# Antibody Fv mutants against an alphaproteobacterial sensor histidine kinase

Target (residues unprefixed): MALARLASRIDALTVLYRTLSAENAAPEIDLGQYLSDIATAVMQASAMPGIELKLEVGYCPLSINVAMPAGLLVNEMLTNALKYAFVGRNGGQLKLICKQEGGEVTAVVSDDGVGLGEGQEWPSPRKLGALILQTLKENAKNVKFNAVSLRGQGTWFTLVFDAAPISPPN

Starting Fv (heavy chain H:, light chain L:, each numbered sequentially): VH: EVQLQQSGPELVKPGASVKISCKASGYKYKFQLQHWVKQSHGKSLEWVGYTYPIVDRAGYNQKFKSKATLTLDNSSRTAYMELRSLTSEDSAVYYCVRLANYIDSGNVYYWGQGTTLTVSS VL: DIKMTQSPSSMYASLGERVTITCKASQGISNHLSWFQQKPGKSPKTLIYRASNLKDGVPSRFSGSGSGQDYSLTISSLEYEDMGIYYCLQLVEAPLTFGAGTKLELK

The predicted pose of the binder on its target:
Amino acid sequence: MALARLASRIDALTVLYRTLSAENAAPEIDLGQYLSDIATAVMQASAMPGIELKLEVGYCPLSINVAMPAGLLVNEMLTNALKYAFVGRNGGQLKLICKQEGGEVTAVVSDDGVGLGEGQEWPSPRKLGALILQTLKENAKNVKFNAVSLRGQGTWFTLVFDAAPISPPN
Amino acid sequence: EVQLQQSGPELVKPGASVKISCKASGYKYKFQLQHWVKQSHGKSLEWVGYTYPIVDRAGYNQKFKSKATLTLDNSSRTAYMELRSLTSEDSAVYYCVRLANYIDSGNVYYWGQGTTLTVSS
Amino acid sequence: DIKMTQSPSSMYASLGERVTITCKASQGISNHLSWFQQKPGKSPKTLIYRASNLKDGVPSRFSGSGSGQDYSLTISSLEYEDMGIYYCLQLVEAPLTFGAGTKLELK
């Protein structure tokens, strides 16, 4: 399963390349479009029949230095949801929310599945997700990340940060 | 430090409704479920339901679904519980509670001070 | 619904004594268990989260342990201020459910 996670991350970078190659000549990209493309690619790669993807994304222009780690982190959120939420089931719903309001970006990945696995923490402190989160914290202010699960109600992975980038500290 | 400040005690007649408030301070209001818990005199605690500000959602214990309505006002960081068609069985102390259902590095488990509801015929 | 069976329902203990309170879930709850203390007329205070993590500001004489369905709260050396009622709570599945409580009294 390490190979499938690596493949998904490569796909997220490929989505970024396609996004930049379109009419996005400016240094900013639309995180909403980027996340939508990531989610679509993850769903295609997972080949899990009966999983419905619902998108609630808005226009969210960000510098690439913020958008890239945010997109990779959401890719991890999506792949973790698929890994745990629908094990032993013939379907369900995966939802992606991306909004920018009052200078604050909110991204939510949610599922209606069976919840996080036993002993599962997210992001794992010793895995790539933690490194990606650290990279985002170096490029954006007020980064918060949380996972909430209540079996029978849902599982929510939430990422929030300020849209304006910070100057790199070096 | 996080605090949850609830509205004061209520003395009401049977059949009325009451709305209890819970204002949050000193924490990231929108990132965690905010729960409501009923404690009857000398009895075990019962979960009423939750609100979740980031997605503006409420969920309910089936036992309380016809009794309680849970709402939010995110601009004032206030959660509300409305209890309707009150009977003496609704007399209790009601708590708003921030309980982390999964890992948050800021793990904060805070209980409001409680709101005593007395339904007197 | 997940039933939380807490024991004992009450107990007497002497100052300095090691006290253990147990909580059994009717199914596995993956360490999503909290312990809290309530003194008469006061709001509850959380002691332990995620089965074994001590909340900031709680004395180190408190500890939590367990996994799966079986969990314990231990007070290594009882102090006078530890009198009260102790509850467990599972946080894995709606509805959230509580143990019936353990009243701890000075012998």

Nothing here is measured: all structures and binding effects are computational predictions.

## Contacts around W156, L150 and R151

Mutations H:V55I and L:L91W: predicted binding is greatly weakened relative to the running best, the starting Fv. H:V55 lies against V108 and W156, while L:L91 only grazes S149 and L150. The mutant cannot be placed reliably on the target. Both side chains grow, so crowding is possible.

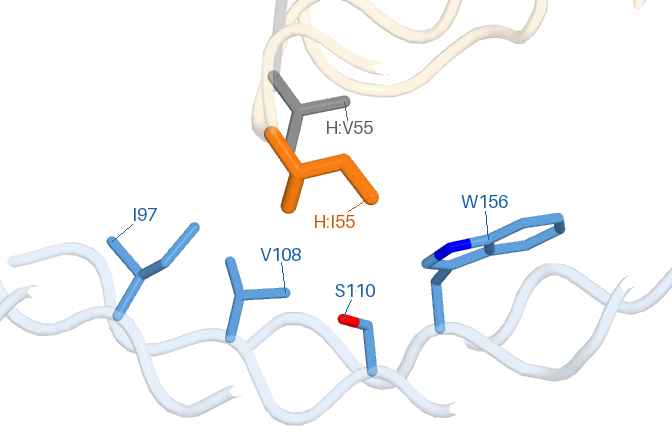
H:V55I near I97, V108, S110 and W156, with the old side chain gray, the new one orange and target residues blue, as in all close-ups. Here and below, any dashes link polar atoms that lie close in one sampled model; the description keeps to bonds found in a majority of the models.

If L:S30R and L:E93W are made, the binder is predicted to bind much worse. L:S30 touches E118, and L:E93 forms a salt bridge with R151. Tryptophan cannot supply that charge, but the mutant's pose is too uncertain to show which mutation matters.

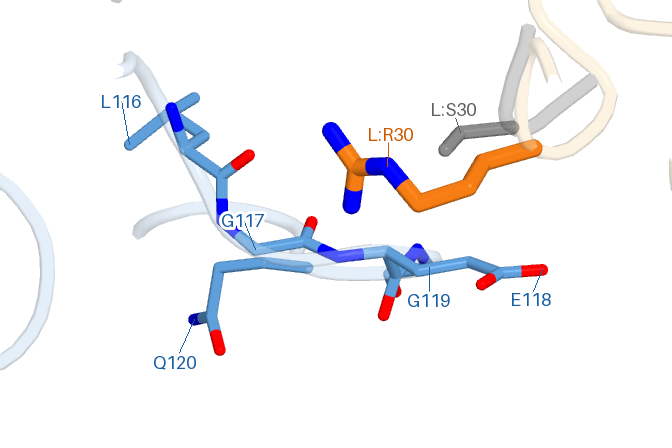
L:S30R laid onto the earlier design's pose, near L116, E118 and Q120.

The predicted effect of H:Y50Q with L:L96I on affinity is strongly detrimental. H:Y50 rests on L150 and hydrogen-bonds to Q153, whereas glutamine only brushes Q153 and W156. Closer contact between L:I96 and L150, and a new hydrogen bond from H:R57 to the D111 backbone, apparently cannot make up for the ring.

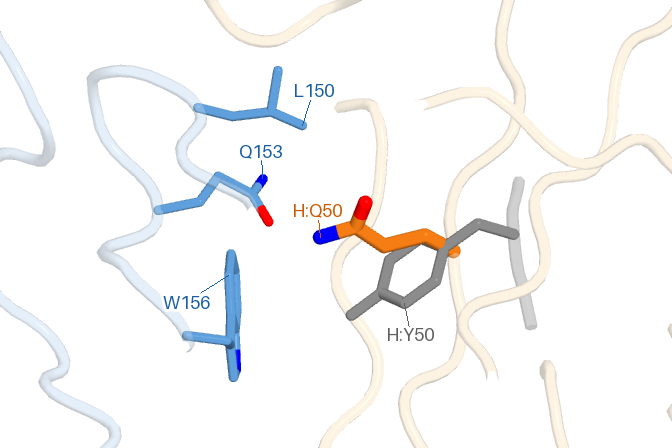
H:Y50Q beside L150, Q153 and W156.

For H:L33S with H:I54T, the model expects binding to fall steeply. H:L33 covers V148 and L150, and H:I54 meets T106 and T158. No dependable pose emerges. Smaller, polar side chains probably cover this strand surface poorly.

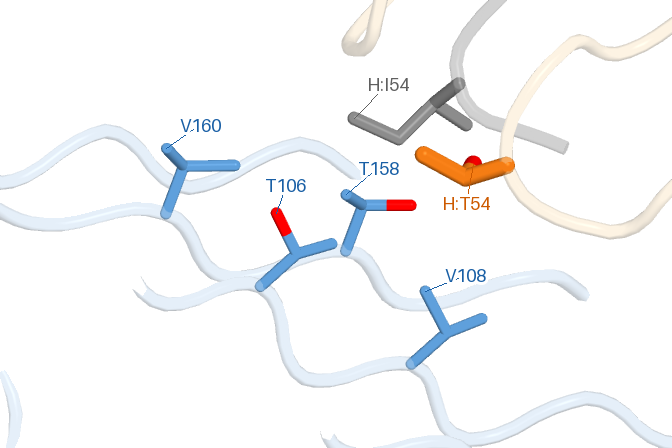
H:I54T near T106, V108, T158 and V160.

Mutations H:K30Y and L:A94L: the computed call is much weaker binding. H:K30 pairs with E104, and L:A94 nestles against L150 and Q153, its backbone bonded to that of R151. The mutant has no trustworthy placement; the lost charge or the added bulk could be responsible.

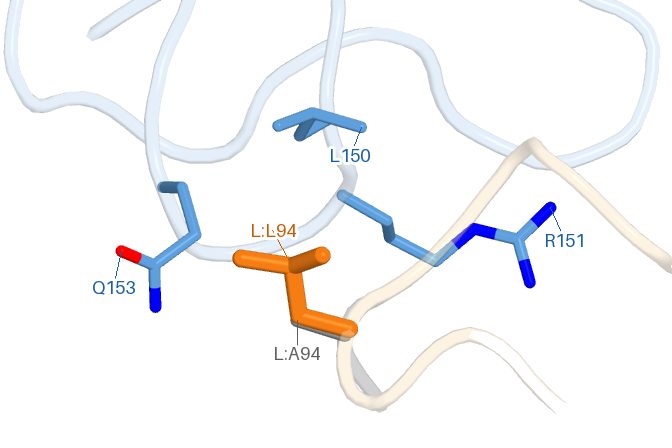
L:A94L beside L150, R151 and Q153.

## The heavy-chain loops and the strand face

With H:L33N and H:N101S, the binder is expected to bind far worse. Asparagine puts a polar amide where leucine meets V148 and L150, while H:N101 has only a marginal contact with V148 and S149 to lose. That makes H:L33N the likelier cause, though the pose is unresolved.

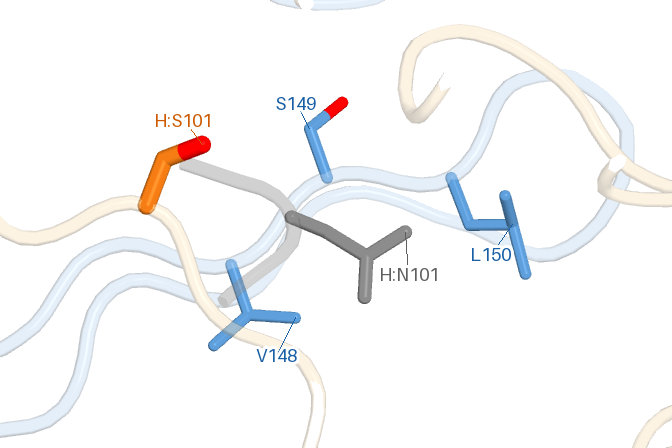
H:N101S laid onto the earlier design's pose, near V148, S149 and L150.

The expected effect of H:Y52H with H:Y102Q on affinity is beneficial. The smaller histidine keeps tyrosine's contact with W156 but leaves V148, and H:Q102 gives up L116 and S149. Elsewhere, H:F31 gains F145, H:L33 gains W156, and H:I54 trades T106 for I97, while L:A94 loses its backbone bond to R151. Trimming two large rings may let the neighbors settle better. Both mutations enter the running best.

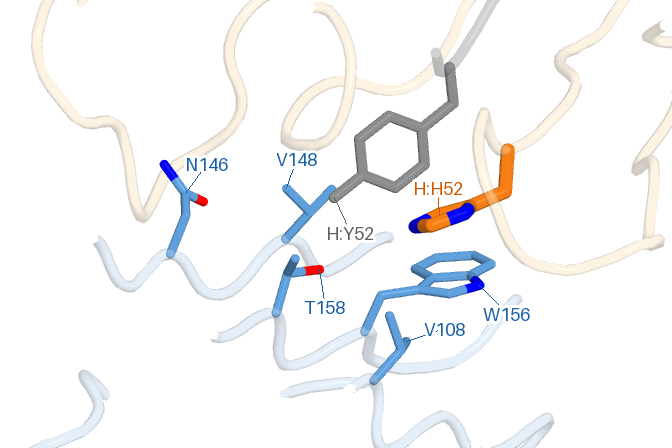
H:Y52H among V108, N146, V148, W156 and T158.

For H:L33W with H:I54A, modelled binding drops sharply. H:L33 now lies among V148, L150 and W156, and H:I54 against I97 and V108. The mutant finds no reliable pose. Tryptophan may overfill the first site, and alanine may underfill the second.

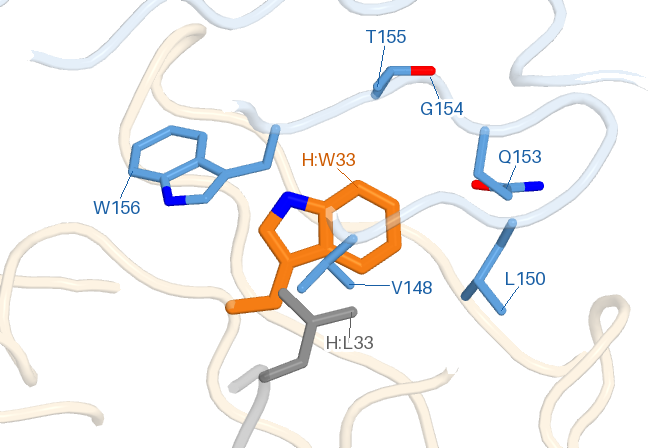
H:L33W near V148, L150, Q153 and W156.

Mutations H:R57H and H:I103Y: predicted binding is about unchanged, and the running best stays. Arginine hydrogen-bonds to the D111 backbone and Q153 and leans on D112 and W156; histidine merely skims W156. H:Y103 comes within light reach of L116, E121 and W122, where isoleucine has no stable contact. H:V55 exchanges W156 for K95. Either the arginine's bonds add little or the gains offset them.

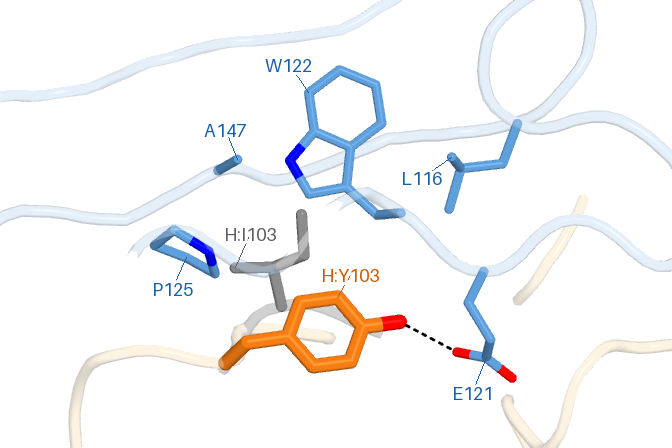
H:I103Y near L116, E121, W122, P125 and A147.

If H:Y50L and H:I54L are made, the binder should, by prediction, bind much worse. H:L50 keeps W156 but loses L150 and the hydrogen bond to Q153, and H:L54 swaps V108 for T106. The pose shifts: H:K30 leaves E104 and T106, and H:F31 leaves K144, while new contacts form with N142, T106 and N146. Hydrophobicity alone seems insufficient at these two positions.

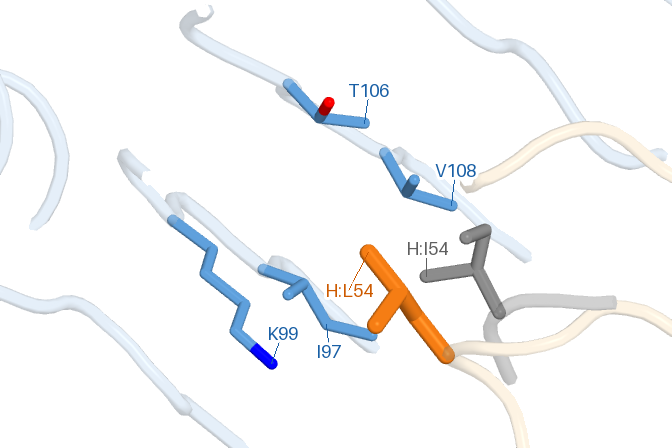
H:I54L beside I97, K99, T106 and V108.

The computed effect of H:L33P with L:L91Y on affinity is severely detrimental. Proline retains V148 and W156 but not L150, and L:Y91, like the leucine, remains marginal. H:K30 moves from E104 and T106 to E101, and H:F31 loses F145. Proline's constrained backbone may disturb CDR-H1.

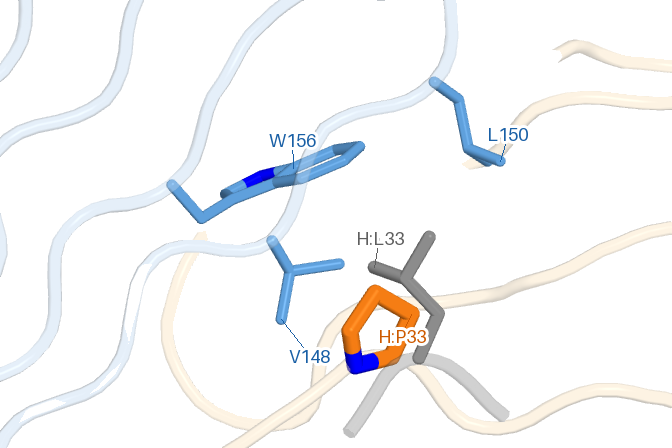
H:L33P against V148, L150 and W156.

## The K144–A147 segment and its neighbors

For H:K28D with H:D104Y, the model expects binding to rise. H:K28 has no lasting contact, whereas aspartate forms a salt bridge with K144. H:D104 hardly reaches N146, but tyrosine lies against P125, F145, N146 and A147. The backbones of H:I103, H:Y104 and H:S105 now hydrogen-bond to N146, and H:I103 also pairs with the A147 backbone. H:L33 loses V148, and H:N101 its bond to S149. Matched charge and an anchored CDR-H3 could both contribute, and both mutations join the running best.

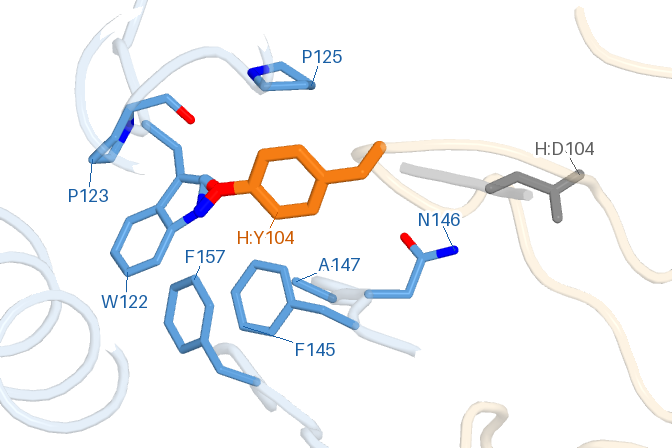
H:D104Y, with the old binder laid onto the new pose, near P125, F145, N146 and A147.

Mutations H:H52Y and H:Q102N: predicted binding is weakened relative to the running best. The restored tyrosine regains V148, and the residue at H:102 moves from N146 to V148. Several neighbors gain packing, but H:D28 loses its salt bridge and H:K30 its hydrogen bond to T106. Extra contact with V148 does not appear to compensate.

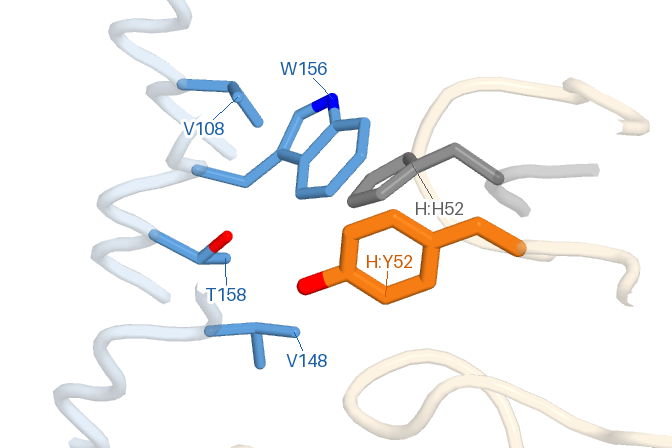
H:H52Y beside V108, V148, W156 and T158.

With H:K30Y and L:V92S, the binder is predicted to bind far worse. Tyrosine touches V160 and hydrogen-bonds to E104, but the salt bridge and the bond to T106 are gone. L:S92 preserves the backbone bond to R151. Packing of H:D28 on K144 and H:V55 on W156 also lapses, as does the H:I103–A147 backbone bond. Both mutants carrying H:K30Y fare badly, suggesting that the positive charge matters.

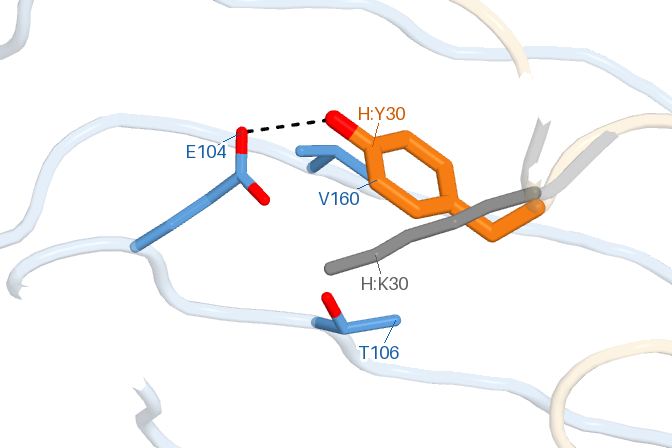
H:K30Y near E104, T106 and V160.

## The L150–Q153 turn

Essentially no effect on affinity is expected from L:Q27G with L:E93D. Glycine gives up only a glancing contact with R151, and aspartate keeps glutamate's salt bridge to it. The shorter acid seems to serve as well, and the running best stays.

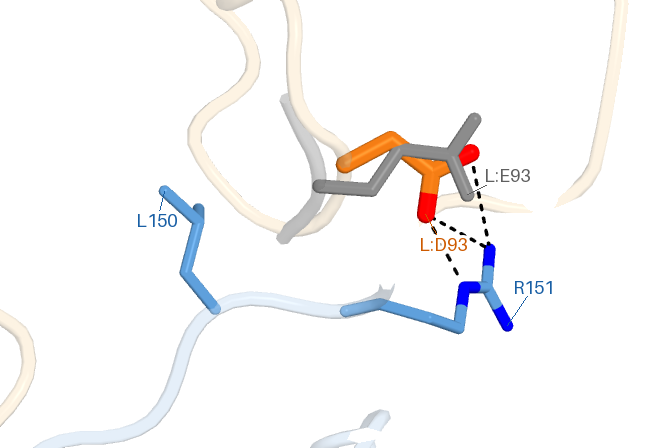
L:E93D beside L150 and R151.

For H:Y50G with H:D56S, the model expects a large fall in binding. Glycine abandons all of tyrosine's contacts with L150, Q153 and W156, while H:S56 remains at the fringe of K95, like the aspartate. H:D28 also loses packing on K144. New hydrogen bonds from H:R57 to S110 and H:Q102 to N146 seem a poor exchange for the ring.

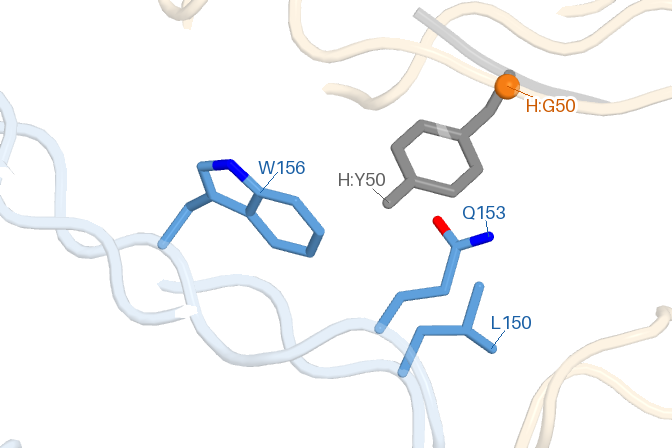
H:Y50G near L150, Q153 and W156.

## The resulting complex

The best design overall carries H:K28D, H:Y52H, H:Y102Q and H:D104Y. It is predicted to bind far better than the start, with a confidently modelled interface.

Final Fv: VH: EVQLQQSGPELVKPGASVKISCKASGYDYKFQLQHWVKQSHGKSLEWVGYTHPIVDRAGYNQKFKSKATLTLDNSSRTAYMELRSLTSEDSAVYYCVRLANQIYSGNVYYWGQGTTLTVSS VL: DIKMTQSPSSMYASLGERVTITCKASQGISNHLSWFQQKPGKSPKTLIYRASNLKDGVPSRFSGSGSGQDYSLTISSLEYEDMGIYYCLQLVEAPLTFGAGTKLELK

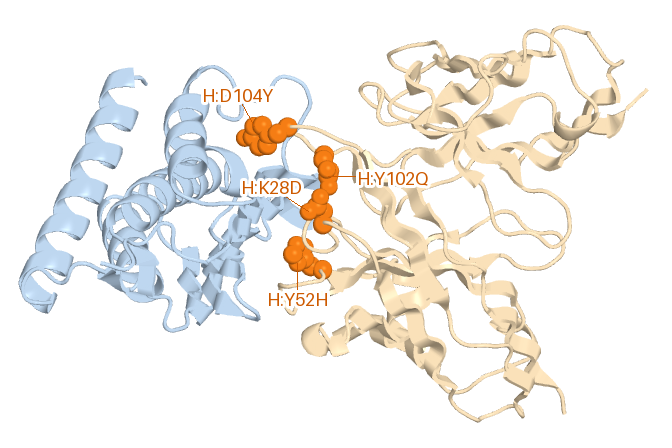
The whole final complex, with the target pale blue, the binder pale orange and side chains that differ from the start as orange spheres.

## What this target wants

Every mutant pairs two mutations, so preferences at single positions are inferences. On the strand face, the predictions favor tyrosine at H:50, offering a ring to L150 and W156 and a hydrogen bond to Q153. Medium-sized aliphatic residues accompany it: H:L33 on W156, and H:I54 and H:V55 on I97 and V108. Histidine at H:52 with glutamine at H:102 is preferred to both other pairings tried.

Along K144–A147, the favored design has aromatic rings at H:31 (never varied) and H:104, with the CDR-H3 backbone bonded to N146 and A147. Around the rim, charges complement the target: H:D28 faces K144, H:K30 faces E104, and either acid at L:93 faces R151.

The predictions argue against removing the H:50 ring, putting tyrosine at H:30, or making H:33 polar, bulky or proline. Every replacement of H:I54 and enlargement of L:L91 also comes with a large predicted loss. Positions H:57 and L:27 appear more tolerant.